Scientist: The target is human SH2 domain-containing protein 2A, specifically its SH2 domain: WFHGFITRREAERLLEPKPQGCYLVRFSESAVTFVLTYRSRTCCRHFLLAQLRDGRHVVLGEDSAHARLQDLLLHYTAHPLSPYGETLTEPL

The starting minibinder is: PEEHVAELARMSAEELKERAVEVMREAMRLIREHGDHPGRYLRKLMRKLQELHNAYEEYVDDENEETRERLIVAAAEAIEAIEEFLASQ

Structure prediction before any mutation:
Amino acid sequence: WFHGFITRREAERLLEPKPQGCYLVRFSESAVTFVLTYRSRTCCRHFLLAQLRDGRHVVLGEDSAHARLQDLLLHYTAHPLSPYGETLTEPL
Amino acid sequence: PEEHVAELARMSAEELKERAVEVMREAMRLIREHGDHPGRYLRKLMRKLQELHNAYEEYVDDENEETRERLIVAAAEAIEAIEEFLASQ
Repeated sequence: WFHGFITRREAERLLEPKPQGCYLVRFSESAVTFVLTYRSRTCCRHFLLAQLRDGRHVVLGEDSAHARLQDLLLHYTAHPLSPYGETLTEPL
Repeated sequence: PEEHVAELARMSAEELKERAVEVMREAMRLIREHGDHPGRYLRKLMRKLQELHNAYEEYVDDENEETRERLIVAAAEAIEAIEEFLASQ
């Protein structure tokens, strides 16, 4: 699921033909952090990921913090991301 | 944010991109340091950072008048959110 330094446009191109909830993680083009990109109903959504001072990972704006990034991804296959109310399904 | 917009609008494309990255880095630093139990100001900053990031990537992928204007506005709003958060401490 980690695609490194692919651009936003390239991530959207890869996910466009995929079913809803298909996702990848990439590095932001700004290089400030990682981005979770997933296939929504008609477009892709892009969420910043942050690593807190204690090392735990969060999706920016969400309350749930996780020790490992893979734990975060697994969590959101069962719990919807706000504000769109959608879950992740499969890694690309 | 009117003063921030005017300042940003005078920048070259490269200066604007550099400034936007500086703003995003500062916002992320505050979020990493204070994000365990965010109050209303930090949550607003999180939203503005997300918006600025989207505008930044759209501008980098397609530099035009529309994407530039959206980046300027998003950066100005993020700067204001940083200032409001710091003032609330």

All structures and effects of substitutions here are computed, not measured.

The first step gives the binder aspartate in place of Glu33 and glutamate in place of Asp61. What is the predicted consequence for binding?

Colleague: Improvement. Binder Asp33 forms a salt bridge with target Arg53, which Glu33 only grazed. The longer Glu61 adds a salt bridge with target Arg9 and hydrogen bonds to the backbone of Arg8 and Arg9. Better charge pairing at either site could explain it. Both substitutions carry forward into the parent, the design that following steps build on.

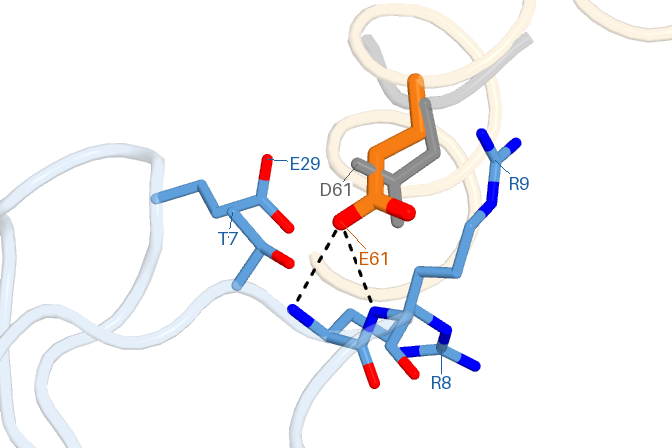
Glutamate (orange) in place of binder Asp61 (gray), with target Arg8, Arg9 and Glu29 (blue). The close-ups each come from a single predicted structure, whose polar contacts are dashed; the discussion ignores those that don't recur across predictions.

Scientist: With valine in place of His53 and glutamine in place of Glu57, does the binder gain or lose affinity?

Colleague: It is predicted to lose a great deal. In the parent, His53 hydrogen-bonds to target Ser28, and Glu57 pairs with target Arg8 and Arg26. Valine cannot make that bond and glutamine has no charge, which may explain the loss, but the variant cannot be placed reliably on the target.

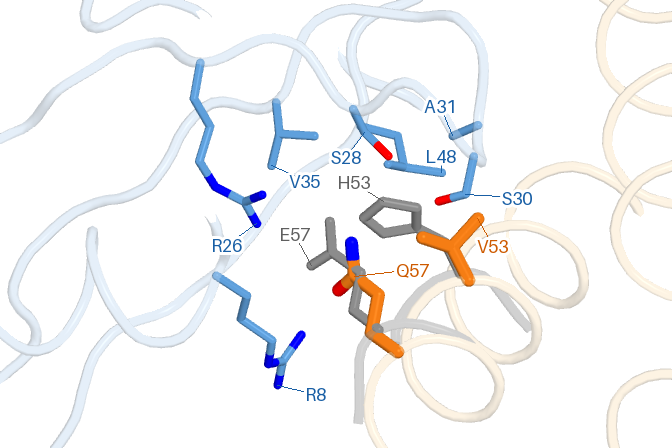
Valine and glutamine in place of binder His53 and Glu57, with target Arg8, Arg26 and Ser28.

Scientist: Is binding increased, decreased or unchanged by histidine in place of Met24 and glutamate in place of Met28?

Colleague: Decreased, by prediction. Binder Met28 rests against target Val32, Thr33 and Ala50, whereas Glu28 only brushes Gln51. Binder His24 keeps target Val32 but trades Ser30 for Leu48. A charge probably suits this largely nonpolar patch poorly, though either substitution could be responsible.

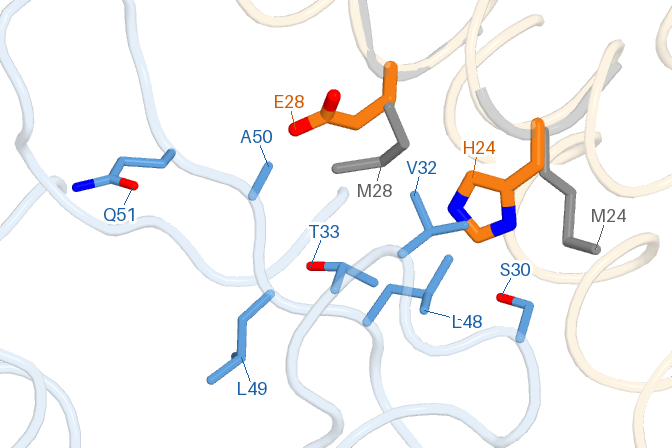
Histidine and glutamate in place of binder Met24 and Met28, with target Val32, Thr33 and Ala50.

Scientist: Is tyrosine in place of Met24, alone, an improvement or a regression?

Colleague: A predicted regression. Binder Tyr24 hydrogen-bonds to the backbone of target Ala31 but gives up methionine's contacts with Ser30 and Val32. Binder Met28 also loses target Val32, Thr33 and Ala50, suggesting that the ring disrupts its neighbor's packing.

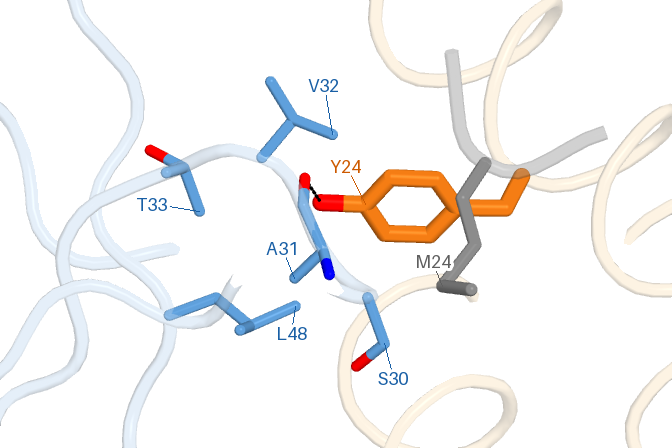
Tyrosine in place of binder Met24, with target Ser30, Ala31 and Val32.

Scientist: Briefly, what follows from tryptophan in place of Met24 and phenylalanine in place of His53?

Colleague: A steep decline in predicted binding. Binder Trp24 shifts to target Ala31, as tyrosine does. Binder Phe53 still touches target Val35 and Leu48 but cannot hydrogen-bond to Ser28. Added bulk and lost polarity may both contribute.

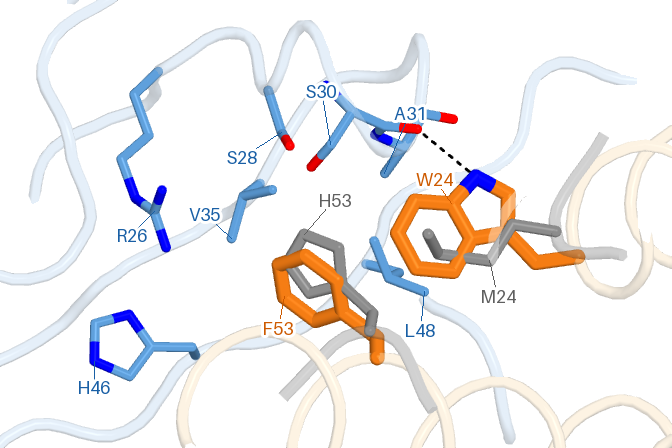
Tryptophan and phenylalanine in place of binder Met24 and His53, with target Ser28, Ala31 and Leu48.

Scientist: Does affinity rise or fall with glutamine in place of Arg32 and tyrosine in place of Gln50?

Colleague: It is expected to fall. Binder Gln32 bonds to the backbone of target Gln51, leaving Leu52 and Arg53. Binder Tyr50 hydrogen-bonds to target Tyr84, abandoning glutamine's packing against Phe47 and Leu48 and its bond to the Leu48 backbone. The new bonds apparently do not make up for the old contacts.

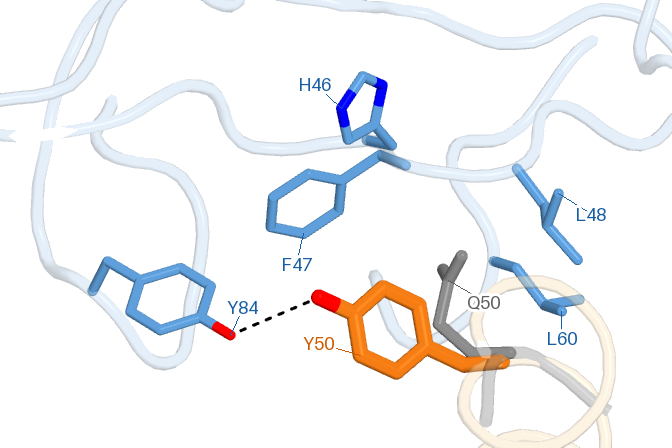
Tyrosine in place of binder Gln50, with target Phe47, Leu48 and Tyr84.

Scientist: How would you classify binding with phenylalanine in place of Leu49 and histidine in place of Gln50?

Colleague: Decreased, as modelled. Binder Phe49 keeps target Leu48 and Leu60 and adds Val32. Binder His50 bonds to the target backbone at His46 instead of Leu48 and loses Phe47. Histidine may fit this strand less well, though its effect is not isolated.

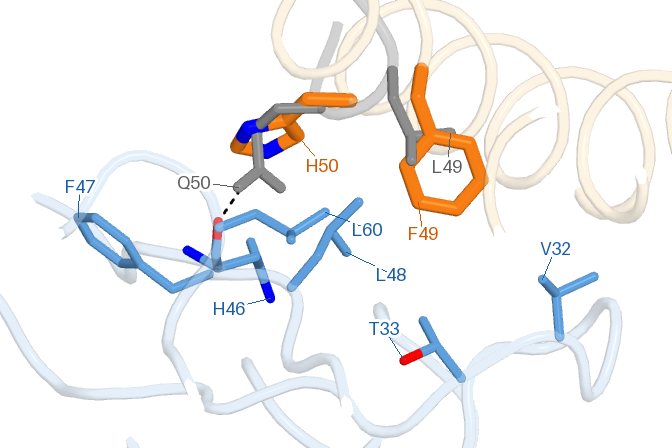
Phenylalanine and histidine in place of binder Leu49 and Gln50, with target His46, Leu48 and Leu60.

Scientist: Is aspartate in place of Arg32, with tyrosine in place of Leu49, an advance on the parent or a regression?

Colleague: A large predicted regression. Binder Asp32 loses arginine's contact with target Leu52 and the backbone bond to Arg53. Binder Tyr49 retains both target leucines and reaches the Ala31 backbone, but binder Met24 and Met28 lose packing, perhaps through crowding.

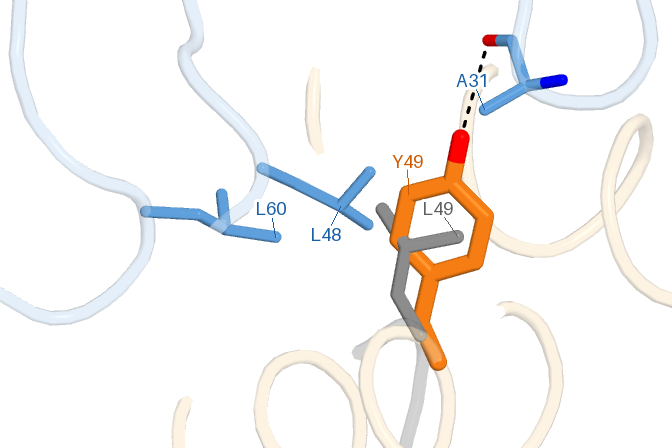
Tyrosine in place of binder Leu49, with target Ala31, Leu48 and Leu60.

Scientist: What is predicted for binding with lysine in place of Arg32 and methionine in place of Gln50?

Colleague: Decline. Binder Lys32 preserves the backbone bond to target Arg53 but loses Leu52. Binder Met50 lies against target Leu48 and Leu60 without glutamine's bond to the Leu48 backbone. Keeping the charge at one site and some packing at the other seems insufficient.

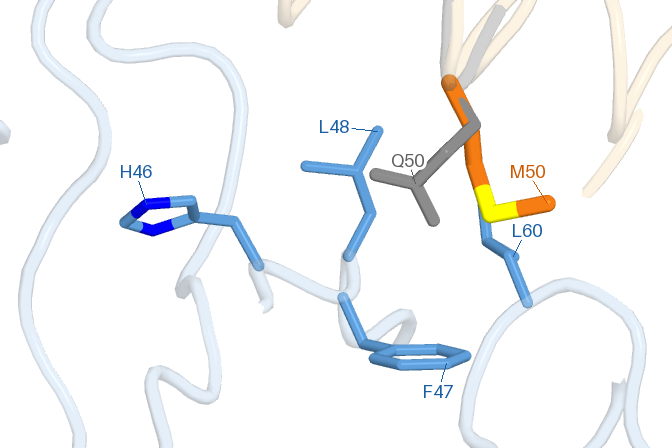
Methionine in place of binder Gln50, with target Phe47, Leu48 and Leu60.

Scientist: Does the binder gain or lose affinity with phenylalanine in place of Met28 and tyrosine in place of His53?

Colleague: It loses predicted affinity. Binder Phe28 trades target Val32 for Leu48 and Leu60, and binder Tyr53 hydrogen-bonds to target Arg26 instead of Ser28. The larger rings may displace their neighbors, since binder Met24 loses its packing and binder Asn54 its bond to target Arg8.

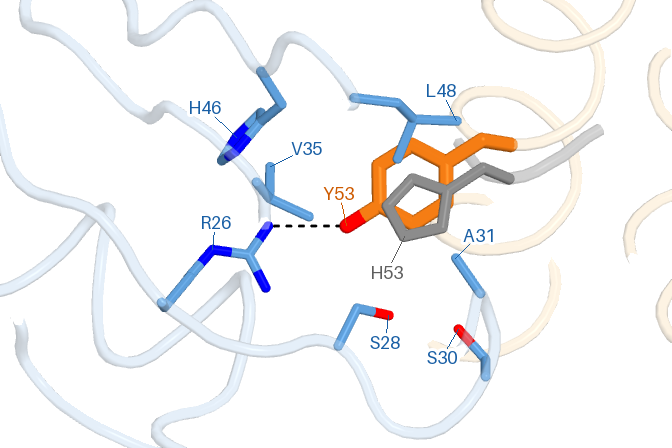
Tyrosine in place of binder His53, with target Arg26, Ser28 and Leu48.

Scientist: Is binding increased, decreased or unchanged with tyrosine in place of both Asp33 and Glu61?

Colleague: About unchanged in the prediction, so the parent stays. The rings lean on target Arg53 and Arg9, and that packing may offset the lost salt bridges. Binder His53 also loses its bond to target Ser28, so that bond alone is unlikely to explain the earlier declines.

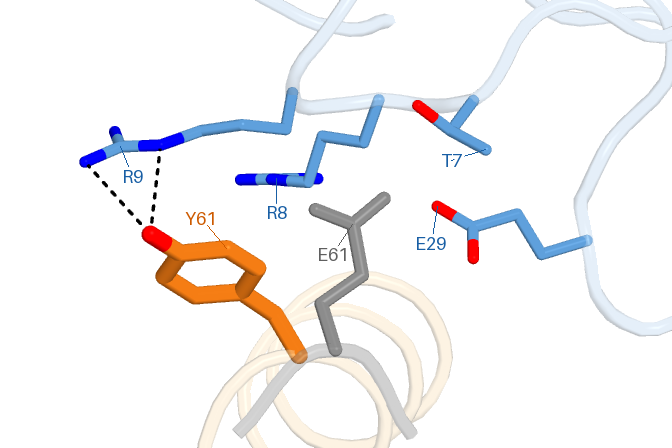
Tyrosine in place of binder Glu61, with target Arg8, Arg9 and Glu29.

Scientist: The next step is aspartate in place of Asn54. Improvement or regression?

Colleague: A predicted improvement, and it becomes the parent. The binder's hydrogen bond to target Arg8 turns into a salt bridge. The two side chains are nearly the same size, so the added charge is the likely cause, although nearby contacts also shift.

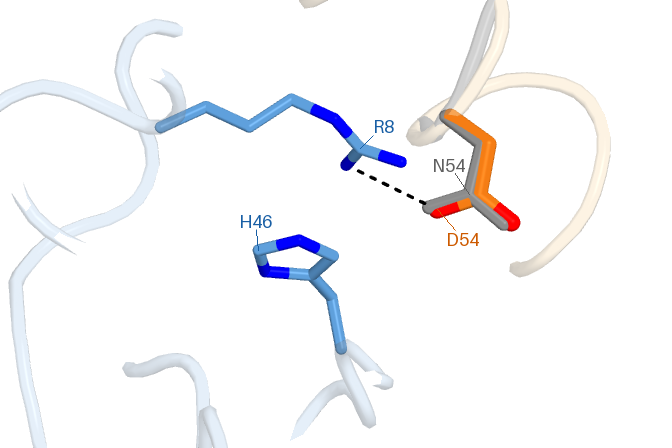
Aspartate in place of binder Asn54, with target Arg8 and His46.

Scientist: In short, what comes of aspartate in place of Arg32 and leucine in place of His53?

Colleague: A sharp decline in computed binding. The parent's Arg32 touches target Leu52 and Arg53, and its His53 bonds to target Ser28. Aspartate lacks the reach and leucine the polarity, but no dependable bound arrangement emerges to show what matters most.

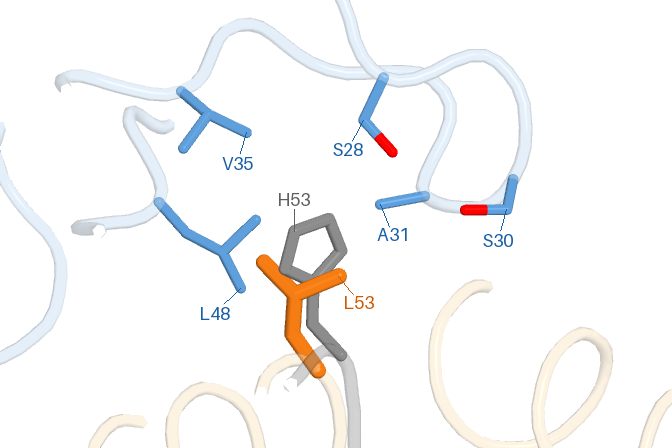
Leucine in place of binder His53, with target Ser28, Val35 and Leu48.

Scientist: Is affinity gained or lost with aspartate in place of His53 and lysine in place of Glu57?

Colleague: Much of the predicted affinity is lost. Binder Asp53 retains only target Leu48. Binder Lys57 hydrogen-bonds to target Ser28, but forfeits the salt bridges with Arg8 and Arg26 and brings a positive charge near Arg26, which probably repels it.

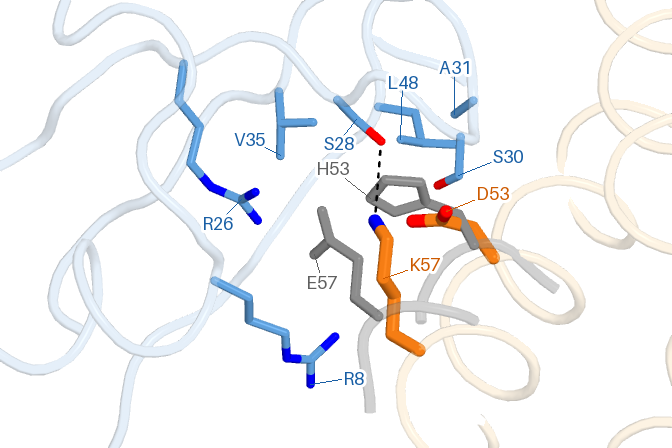
Aspartate and lysine in place of binder His53 and Glu57, with target Arg8, Arg26 and Ser28.

Scientist: Classify the effect on binding of serine in place of Leu49 and isoleucine in place of Glu58.

Colleague: Increased, by prediction, and both enter the parent. Binder Ser49 scarcely reaches target Leu48 and Leu60, which leucine rested on, and binder Ile58 replaces a salt bridge to target Arg8 with packing. These contacts do not explain the gain. A small repositioning might, since binder Arg25 now bonds to the backbone of target Glu29 and Ser30.

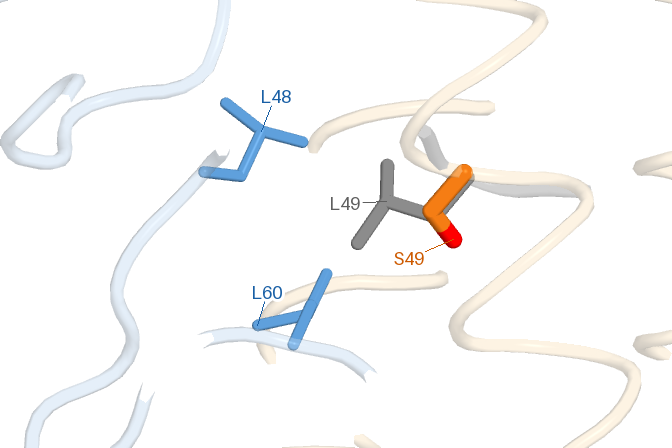
Serine in place of binder Leu49, with target Leu48 and Leu60.

Scientist: Does the binder improve or regress with asparagine in place of Asp36 and lysine in place of its Asp54?

Colleague: It is predicted to regress. Binder Asn36 removes a like charge near the target's own Asp54 but makes little contact. Binder Lys54 has no stable partner, and both it and binder Glu57 lack the parent's salt bridges to target Arg8, though binder Glu61 gains one. The charge reversal probably outweighs any relief.

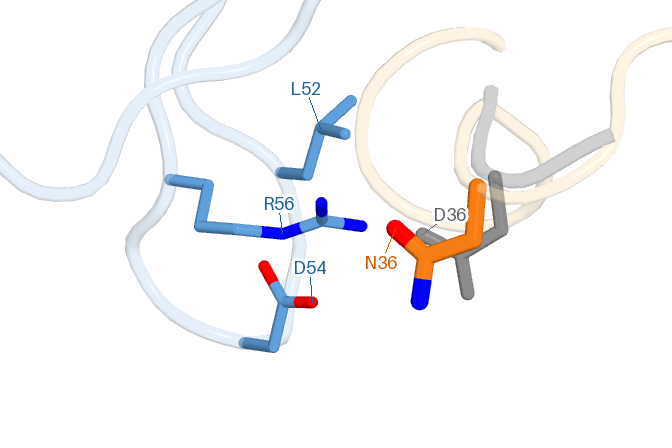
Asparagine in place of binder Asp36, with target Leu52, Asp54 and Arg56.

Scientist: What verdict describes predicted binding with glutamine in place of Arg32 and aspartate in place of Glu61?

Colleague: Decline. Binder Gln32 keeps the backbone bond to target Arg53. The shorter Asp61 keeps the salt bridge with target Arg9 but loses the packing and backbone hydrogen bonds there. Reach may matter, though the two effects cannot be separated.

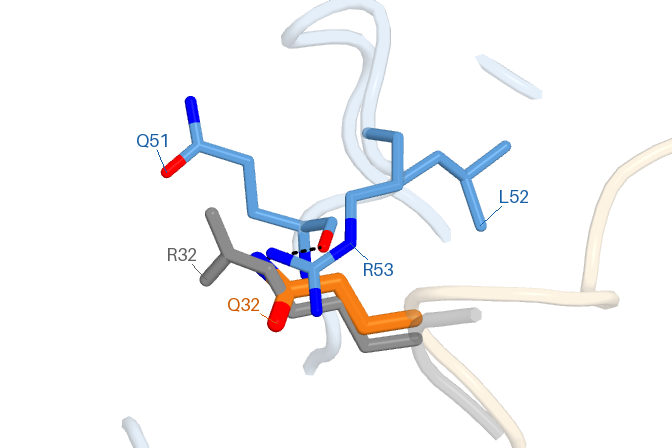
Glutamine in place of binder Arg32, with target Gln51, Leu52 and Arg53.

Scientist: Which design ranks best overall?

Colleague: The one carrying Asp33, Ser49, Asp54, Ile58 and Glu61, which is predicted to bind far better than the start: PEEHVAELARMSAEELKERAVEVMREAMRLIRDHGDHPGRYLRKLMRKSQELHDAYEIYVEDENEETRERLIVAAAEAIEAIEEFLASQ

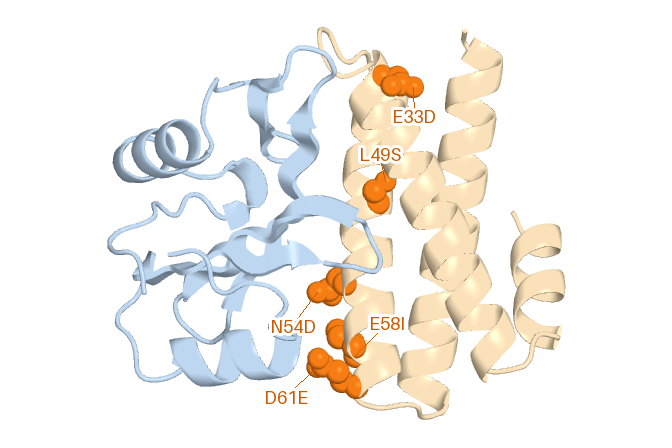
The final complex, with the target pale blue, the binder pale orange and side chains that differ from the start as orange spheres.

Scientist: What does this target want from a binder?

Colleague: The predictions favor acidic side chains facing its arginines: binder Asp54 at target Arg8, binder Glu57 at target Arg8 and Arg26, and binder Glu61 at target Arg9. Only the benefit of binder Asp54 is isolated, and tyrosines at binder positions 33 and 61 together do about as well as acids.

They also favor keeping binder His53 against target Ser28 and Leu48, binder Gln50 along target Phe47 and Leu48, and binder Arg32 beside target Arg53. Flexible methionines suit binder positions 24 and 28, and a small serine works at 49, at least alongside Ile58.

On the binder, they disfavor rings at 24 and, judging from paired substitutions, rings at 49, an acid at 28, positive charge at 54 or 57, and every replacement tried for Arg32, Gln50 or His53.